Mutational analysis of a nanobody designed against an anti-sigma factor antagonist

The target was an anti-sigma factor antagonist from Streptomyces, with the sequence: MGAMMRHPTYDIRERTVNDNTVIELSGELDLMASTELVACLDAVCEAVPSRLVLDLRRVTFLDCSGLALLCRIRNRLAGGRGQLLLVLDDTRHRRLLRLTGLSDTFDIVTDVATALTRTSPPGRSDTSADGGI

The starting nanobody, numbered sequentially along its chain, was: QVQLQESGGGLVQPGGSLRLSCAASGRISNSLAVSWFRQAPGKEREFVAVAFLVLGATFYADSVQGRFTVSRDDAKNTVYLQMNSLKPEDTAVYYCAILINISPGGEETYWGQGTQVTVSS

Computed backbone of the complex, before any changes:
Amino acid sequence: MGAMMRHPTYDIRERTVNDNTVIELSGELDLMASTELVACLDAVCEAVPSRLVLDLRRVTFLDCSGLALLCRIRNRLAGGRGQLLLVLDDTRHRRLLRLTGLSDTFDIVTDVATALTRTSPPGRSDTSADGGI
Amino acid sequence: QVQLQESGGGLVQPGGSLRLSCAASGRISNSLAVSWFRQAPGKEREFVAVAFLVLGATFYADSVQGRFTVSRDDAKNTVYLQMNSLKPEDTAVYYCAILINISPGGEETYWGQGTQVTVSS
């Protein structure tokens, strides 16, 4: 009987909904997980036609290694390759975004249904006004 | 625990360049993220750039993207911000900050004292 190596502390699932790629991450996104996920998520980014929804609601631990992975994904999609939306409702994870100054970097919603209906964000322009309403 | 000291600020003309340095009194190799923020008079402190320890990821505020470059030299315990194509709206006190993980959920940010950058014609 061969010995089992070790059980992963995270999981990743991919599905397609109405031409959206939805990635569900779960478990602990620490240094090990984030490093192991790089190649997989790079490949997902290359295949995304327009929108990637990253569902983080089942993530139980997120540190700066996990944030660096999220930033990598955004960078790979930012060159007009696709839109990134995060589904995130955990106050601890949102606090980490605030501490790093990244709260406005990501398009964040609290459920997948909202992410799937979200209109494309406006393009970068010199006329980005105060957004006043 | 960690003390940070910025340097390299000053007065520069629009279109000019400056390089800010941030020297740390302790090892920054334990830091999770090394960031630059800025605060103009009468405004809230705003994010400028971040360099993460892991994956070599860097990120920039939209207002500085393509003009500023953040880097870290862990061997010298120093963080840098290269600022090119400076504009009057870049005028601010620039702060470096280091995010350190004391324990899960116990992250702390250590701030430098700031260095003034003034861009005026």

All structures and changes in binding described here were computed, and none was measured.

The first round made the mutation F52L in CDR2, where the binder's Phe52 lay against the helical target residues Cys64, Leu67, Ala68 and Cys71. The predicted effect was a far looser hold on the target, and the starting design remained the parent sequence. Leu52 reached only Cys64 and Ala68, and the binder's Phe59 lost contact with target Leu102. Leucine was probably too small to replace the ring along this helix.

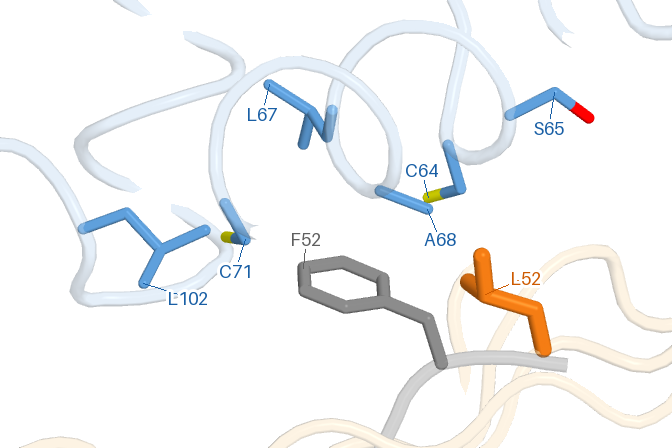
F52L near target Cys64, Leu67, Ala68 and Cys71, with the old side chain gray, the new one orange and target residues blue. In every panel, a dashed line is a polar contact in that particular model; the description keeps to bonds found in a majority of the models.

The second round combined L99M and E107L in CDR3. The binder's Leu99 grazed target Cys64, Leu96 and Thr100, while its Glu107 formed a salt bridge with target Arg95 and rested on Leu96. Against the parent sequence, the pair likely lost heavily on binding, and it was discarded. The variant could not be placed reliably on the target, so no contacts explained the loss.

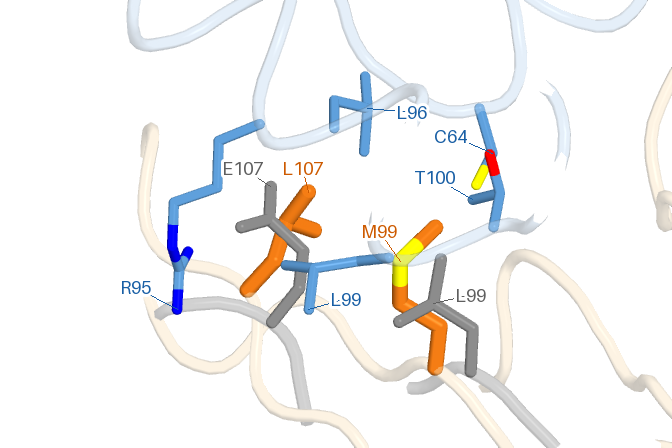
L99M and E107L beside target Cys64, Arg95, Leu96 and Thr100.

The third round introduced F52Y, V54I, L99Y and G105L. Besides revisiting Phe52 and Leu99 of the binder, it replaced Val54, which touched target Leu31 and Ser65, and Gly105, which had no lasting contact. Together these greatly worsened predicted binding and were dropped. No dependable complex emerged, and no single mutation could be blamed.

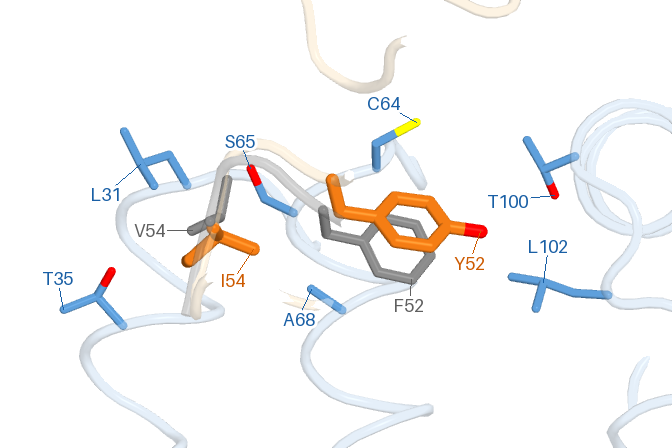
F52Y and V54I near target Leu31, Cys64, Ser65 and Ala68.

In the fourth round, V50I, F52Y, V54A and P104N altered the same CDR2 contacts along with the binder's Val50 and Pro104, which brushed target Leu102 and Phe61 respectively. By the model's reckoning, this variant was a far weaker binder than the parent sequence, which was kept. Its placement was again uncertain. Both Tyr52 variants had fared badly, perhaps because a hydroxyl suited the largely nonpolar patch poorly, although tyrosine was never tested alone.

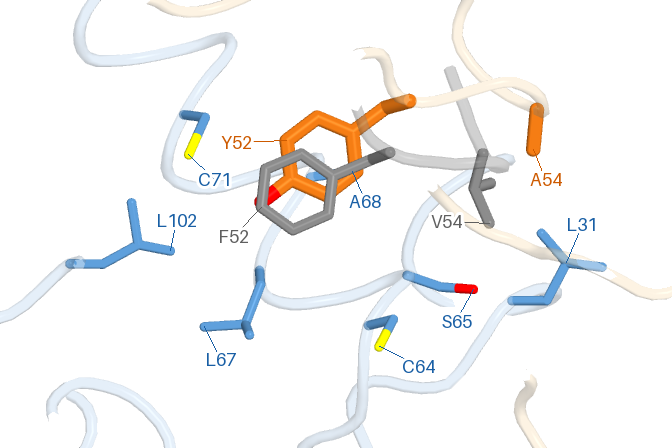
F52Y and V54A beside target Leu31, Cys64, Ala68 and Cys71.

The fifth round paired F52S with L99Y, replacing the ring on the target helix and the lightly engaged CDR3 leucine. The computed hold was far looser, and neither mutation was retained. No reliable structure resulted. Small, polar serine presumably could not cover the surface that phenylalanine had, though Tyr99 may also have contributed.

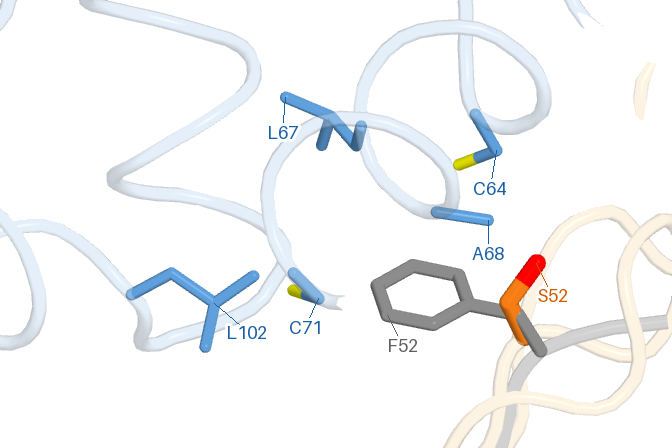
F52S laid onto the parent's pose, near target Cys64, Leu67, Ala68 and Cys71.

The sixth round made V54T and A57F in CDR2, where Val54 met target Leu31 and Ser65 and Ala57 touched only target Ala68. The pair likely won on binding and became the new parent sequence. Thr54 only skimmed the partners of valine, but Phe57 extended across target Ala68, Cys71 and Arg72. Elsewhere, the binder's Ser35 gained a hydrogen bond to the backbone of target Thr100, and its Val50 and Leu55 settled against target Leu102 and Ser65 respectively. Wider coverage of the helix by the new ring was a plausible cause, but the two mutations were not separated.

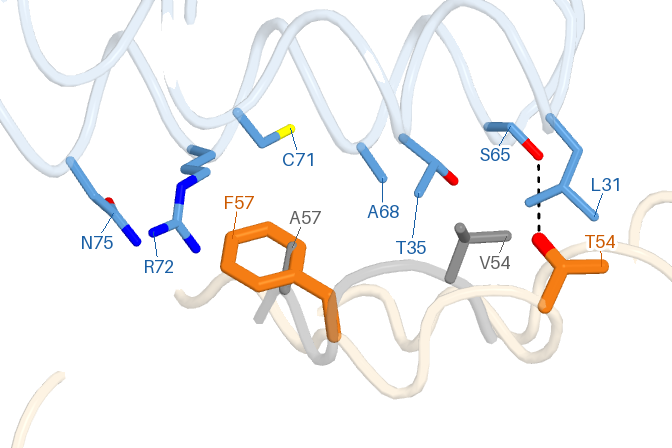
A57F and V54T near target Leu31, Ser65, Ala68, Cys71 and Arg72.

The seventh round concerned F59I and N101Q. The binder's Phe59 lay among target Cys71, Arg74, Asn75, Leu102 and Thr105, and its Asn101 touched target Asp63. The mutations sharply worsened modelled binding and were set aside. Ile59 kept only Cys71, Gln101 had no stable partner, and the nanobody shifted, losing CDR3 contacts with target Phe61 and Leu96. The ring had spanned a helix and a loop of the target, which the shorter, branched isoleucine probably could not do, although N101Q may have shared the blame.

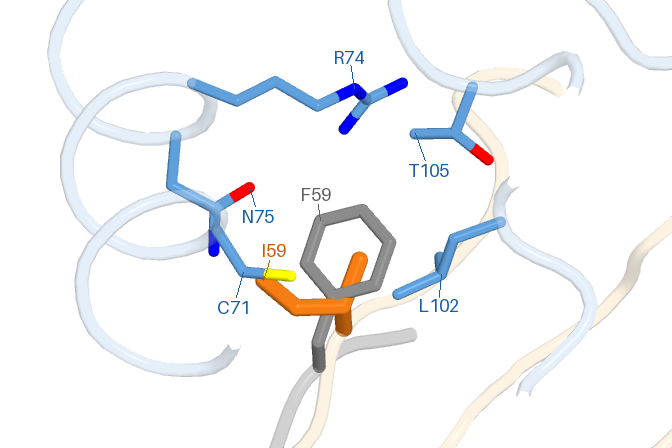
F59I among target Cys71, Arg74, Asn75, Leu102 and Thr105.

In the eighth round, L32I and L55K replaced two binder leucines, the first lying on target Cys64 and the second on target Leu31, Ser65 and Ala68. The model judged this variant a weaker binder than the parent sequence, and it went no further. Ile32 preserved its contact, whereas Lys55 retained only Leu31, and the binder's Leu99 parted from target Thr100. The loss of Ser65 and Ala68 suggested that a long, positively charged side chain fitted poorly there, though its effect was not isolated.

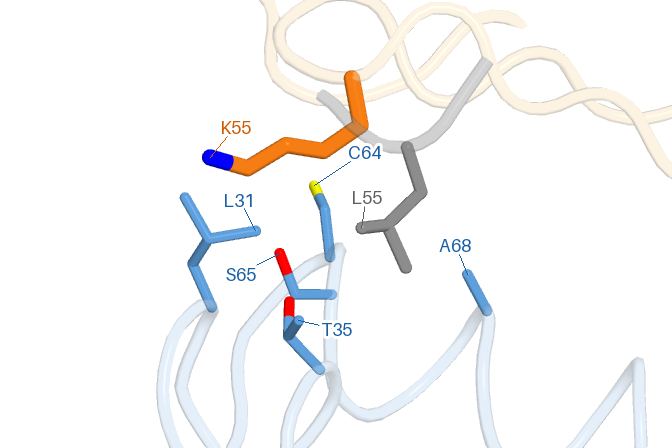
L55K beside target Leu31, Ser65 and Ala68.

The ninth round tested A33F in CDR1, where alanine had only glancing contact with target Cys64 and Thr100. The predicted hold became much looser, so alanine stayed. Phe33 pressed against both residues, and the binder's Phe37 also reached Thr100, but its Val50 and Leu99 lost target Leu102 and Thr100 respectively. The added bulk may have wedged neighbouring surfaces apart.

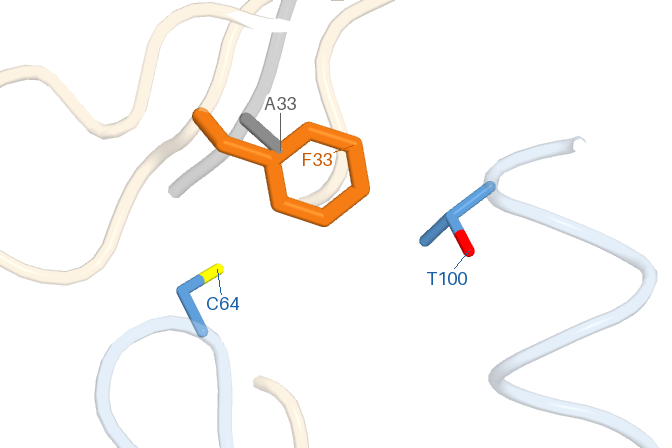
A33F next to target Cys64 and Thr100.

The tenth round combined S35G, F52M, F59L and G106K. These replaced the serine bonded to target Thr100, two rings lying along the target helix, and a glycine with no regular partner. Relative to the parent sequence, the set likely lost on binding by a wide margin and was rejected. No trustworthy pose was obtained, but removing several established contacts at once was a reasonable explanation.

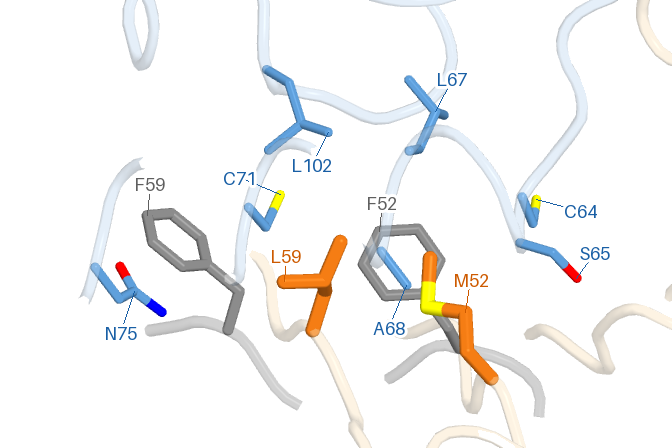
F52M and F59L near target Cys64, Ala68, Cys71, Asn75 and Leu102.

The eleventh round examined L55E, at the binder leucine that touched target Leu31, Ser65 and Ala68. This mutation improved predicted binding and entered the parent sequence. Glu55 stayed against Ser65 and Ala68 and formed hydrogen bonds with both the side chain and the backbone of Ser65. The binder's Thr109 also bonded to the backbone of target Leu99, while its Leu99 and Pro104 let go of target Thr100 and Phe61. Ser65 lay near the start of a helix, where exposed backbone amides often favor a carboxylate, which could explain why glutamate appeared to suit a site that lysine had not.

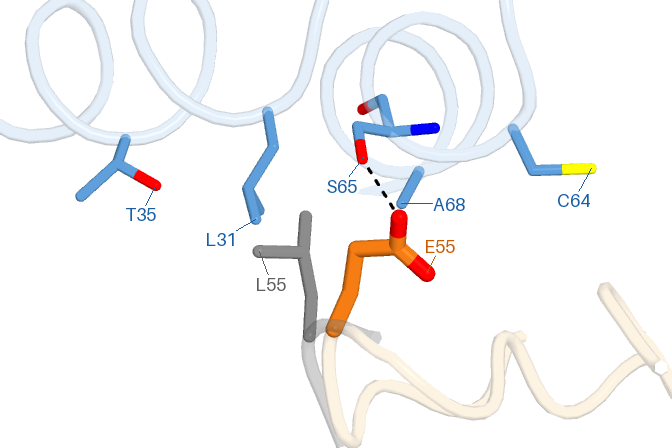
L55E beside target Leu31, Cys64, Ser65 and Ala68.

The twelfth round made P104R in CDR3, where proline no longer had a consistent contact. By the model's estimate, the variant was about as good a binder as the parent sequence, and it was not adopted. Arg104 formed a salt bridge with target Glu28 and leaned on target Phe61, but the binder's Glu55 and Thr109 lost their hydrogen bonds to the target backbone. Gains and losses may have cancelled.

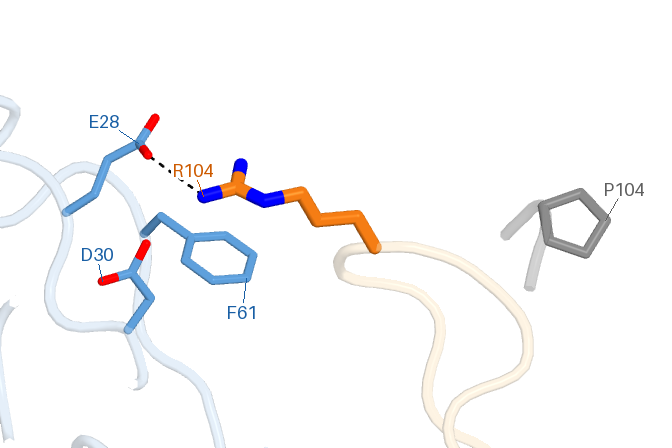
P104R near target Glu28, Asp30 and Phe61, with the old binder laid onto the new pose.

In the thirteenth round, E107Y replaced the binder glutamate that paired with target Arg95 and touched Leu96. The computed hold was neither appreciably tighter nor looser, and the parent sequence stood. Tyr107 kept the Leu96 contact and bonded to Arg95 through its own backbone, while the pose shifted and the binder's Thr109 lost its bond to target Leu99. The salt bridge therefore seemed replaceable.

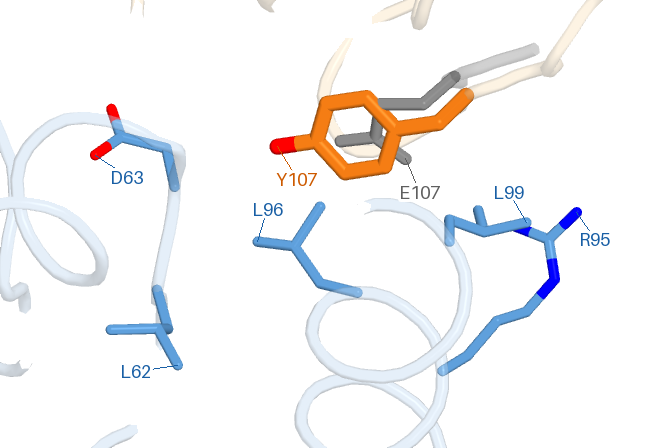
E107Y beside target Arg95, Leu96 and Leu99.

The fourteenth round introduced F52V, E55V, E107K and T109F. The original residues supplied, in that order, a ring on the target helix, hydrogen bonds to target Ser65, the salt bridge to Arg95 and a bond to the backbone of target Leu99. Against the parent sequence, the variant likely lost badly on binding and was abandoned. In a shifted pose, Val52 kept only target Ala68 and Cys71, and Val55 made only faint contacts. Lys107 bonded to the backbone of target Leu62 and Phe109 lay on target Leu99 and Thr100, but the binder's Phe37, Phe47 and Phe59 all lost contacts. The new CDR3 interactions apparently could not offset the disruption elsewhere.

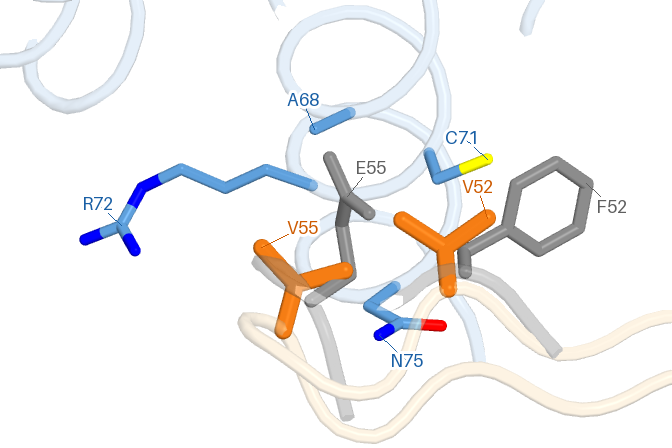
F52V and E55V near target Ala68, Cys71, Arg72 and Asn75, with the old binder laid onto the new pose.

The fifteenth round brought together P104R, G106N, E107Y and T109Q in CDR3. Pro104 and Gly106 lacked stable partners, Glu107 engaged target Arg95 and Leu96, and Thr109 bonded to the backbone of target Leu99. The combination improved modelled binding and was carried forward. Arg104 again met target Glu28 and Phe61, Tyr107 covered target Leu96 and Leu99, and Gln109 kept the backbone bond while also resting on Leu99. Asn106 found no lasting partner. Since P104R and E107Y had each been neutral alone, the longer glutamine may have preserved a bond that both had cost, but no variant isolated this effect.

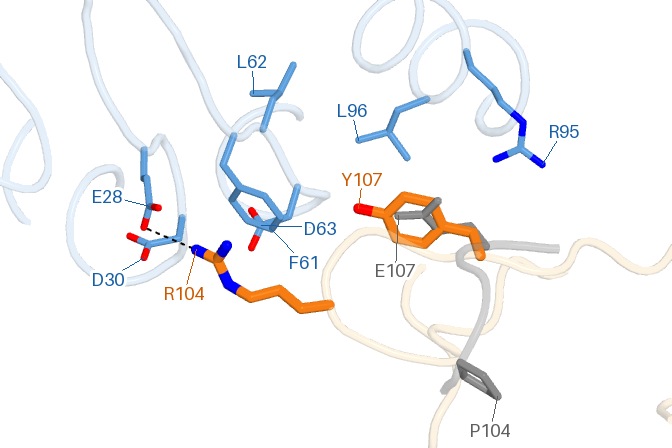
E107Y and P104R near target Glu28, Phe61, Arg95 and Leu96.

The best design carried V54T, L55E, A57F, P104R, G106N, E107Y and T109Q, and was predicted to bind far better than the starting nanobody, with a confidently modelled interface. Its sequence was: QVQLQESGGGLVQPGGSLRLSCAASGRISNSLAVSWFRQAPGKEREFVAVAFLTEGFTFYADSVQGRFTVSRDDAKNTVYLQMNSLKPEDTAVYYCAILINISRGNYEQYWGQGTQVTVSS

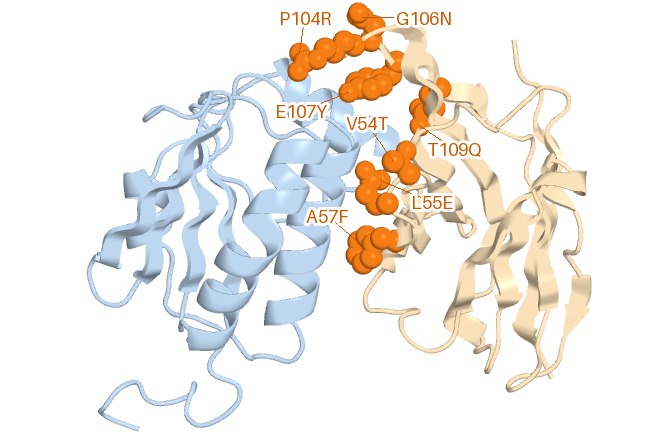
The final complex, with the target pale blue, the binder pale orange and side chains that differ from the start as orange spheres.

Overall, the predictions favored phenylalanines at binder positions 52, 57 and 59, covering the target helix from Cys64 to Asn75, with the firmest evidence for Phe52. They also favored glutamate at 55 to accept a hydrogen bond from target Ser65. Around these, the binder's nonpolar Phe37, Phe47 and Val50 met the target loop at Gly101 and Leu102, its Leu32 touched Cys64, its Ser35 bonded to the Thr100 backbone, and its Asp62 paired with Arg74. In CDR3, arginine at 104 facing target Glu28, tyrosine at 107 over target Leu96 and Leu99, and a hydrogen-bonding glutamine at 109 were favored as a group. The predictions argued against shrinking binder position 52 or adding a bulky ring at 33 and, less certainly because other mutations accompanied them, against tyrosine at 52, aliphatic residues at 59 and lysine at 55.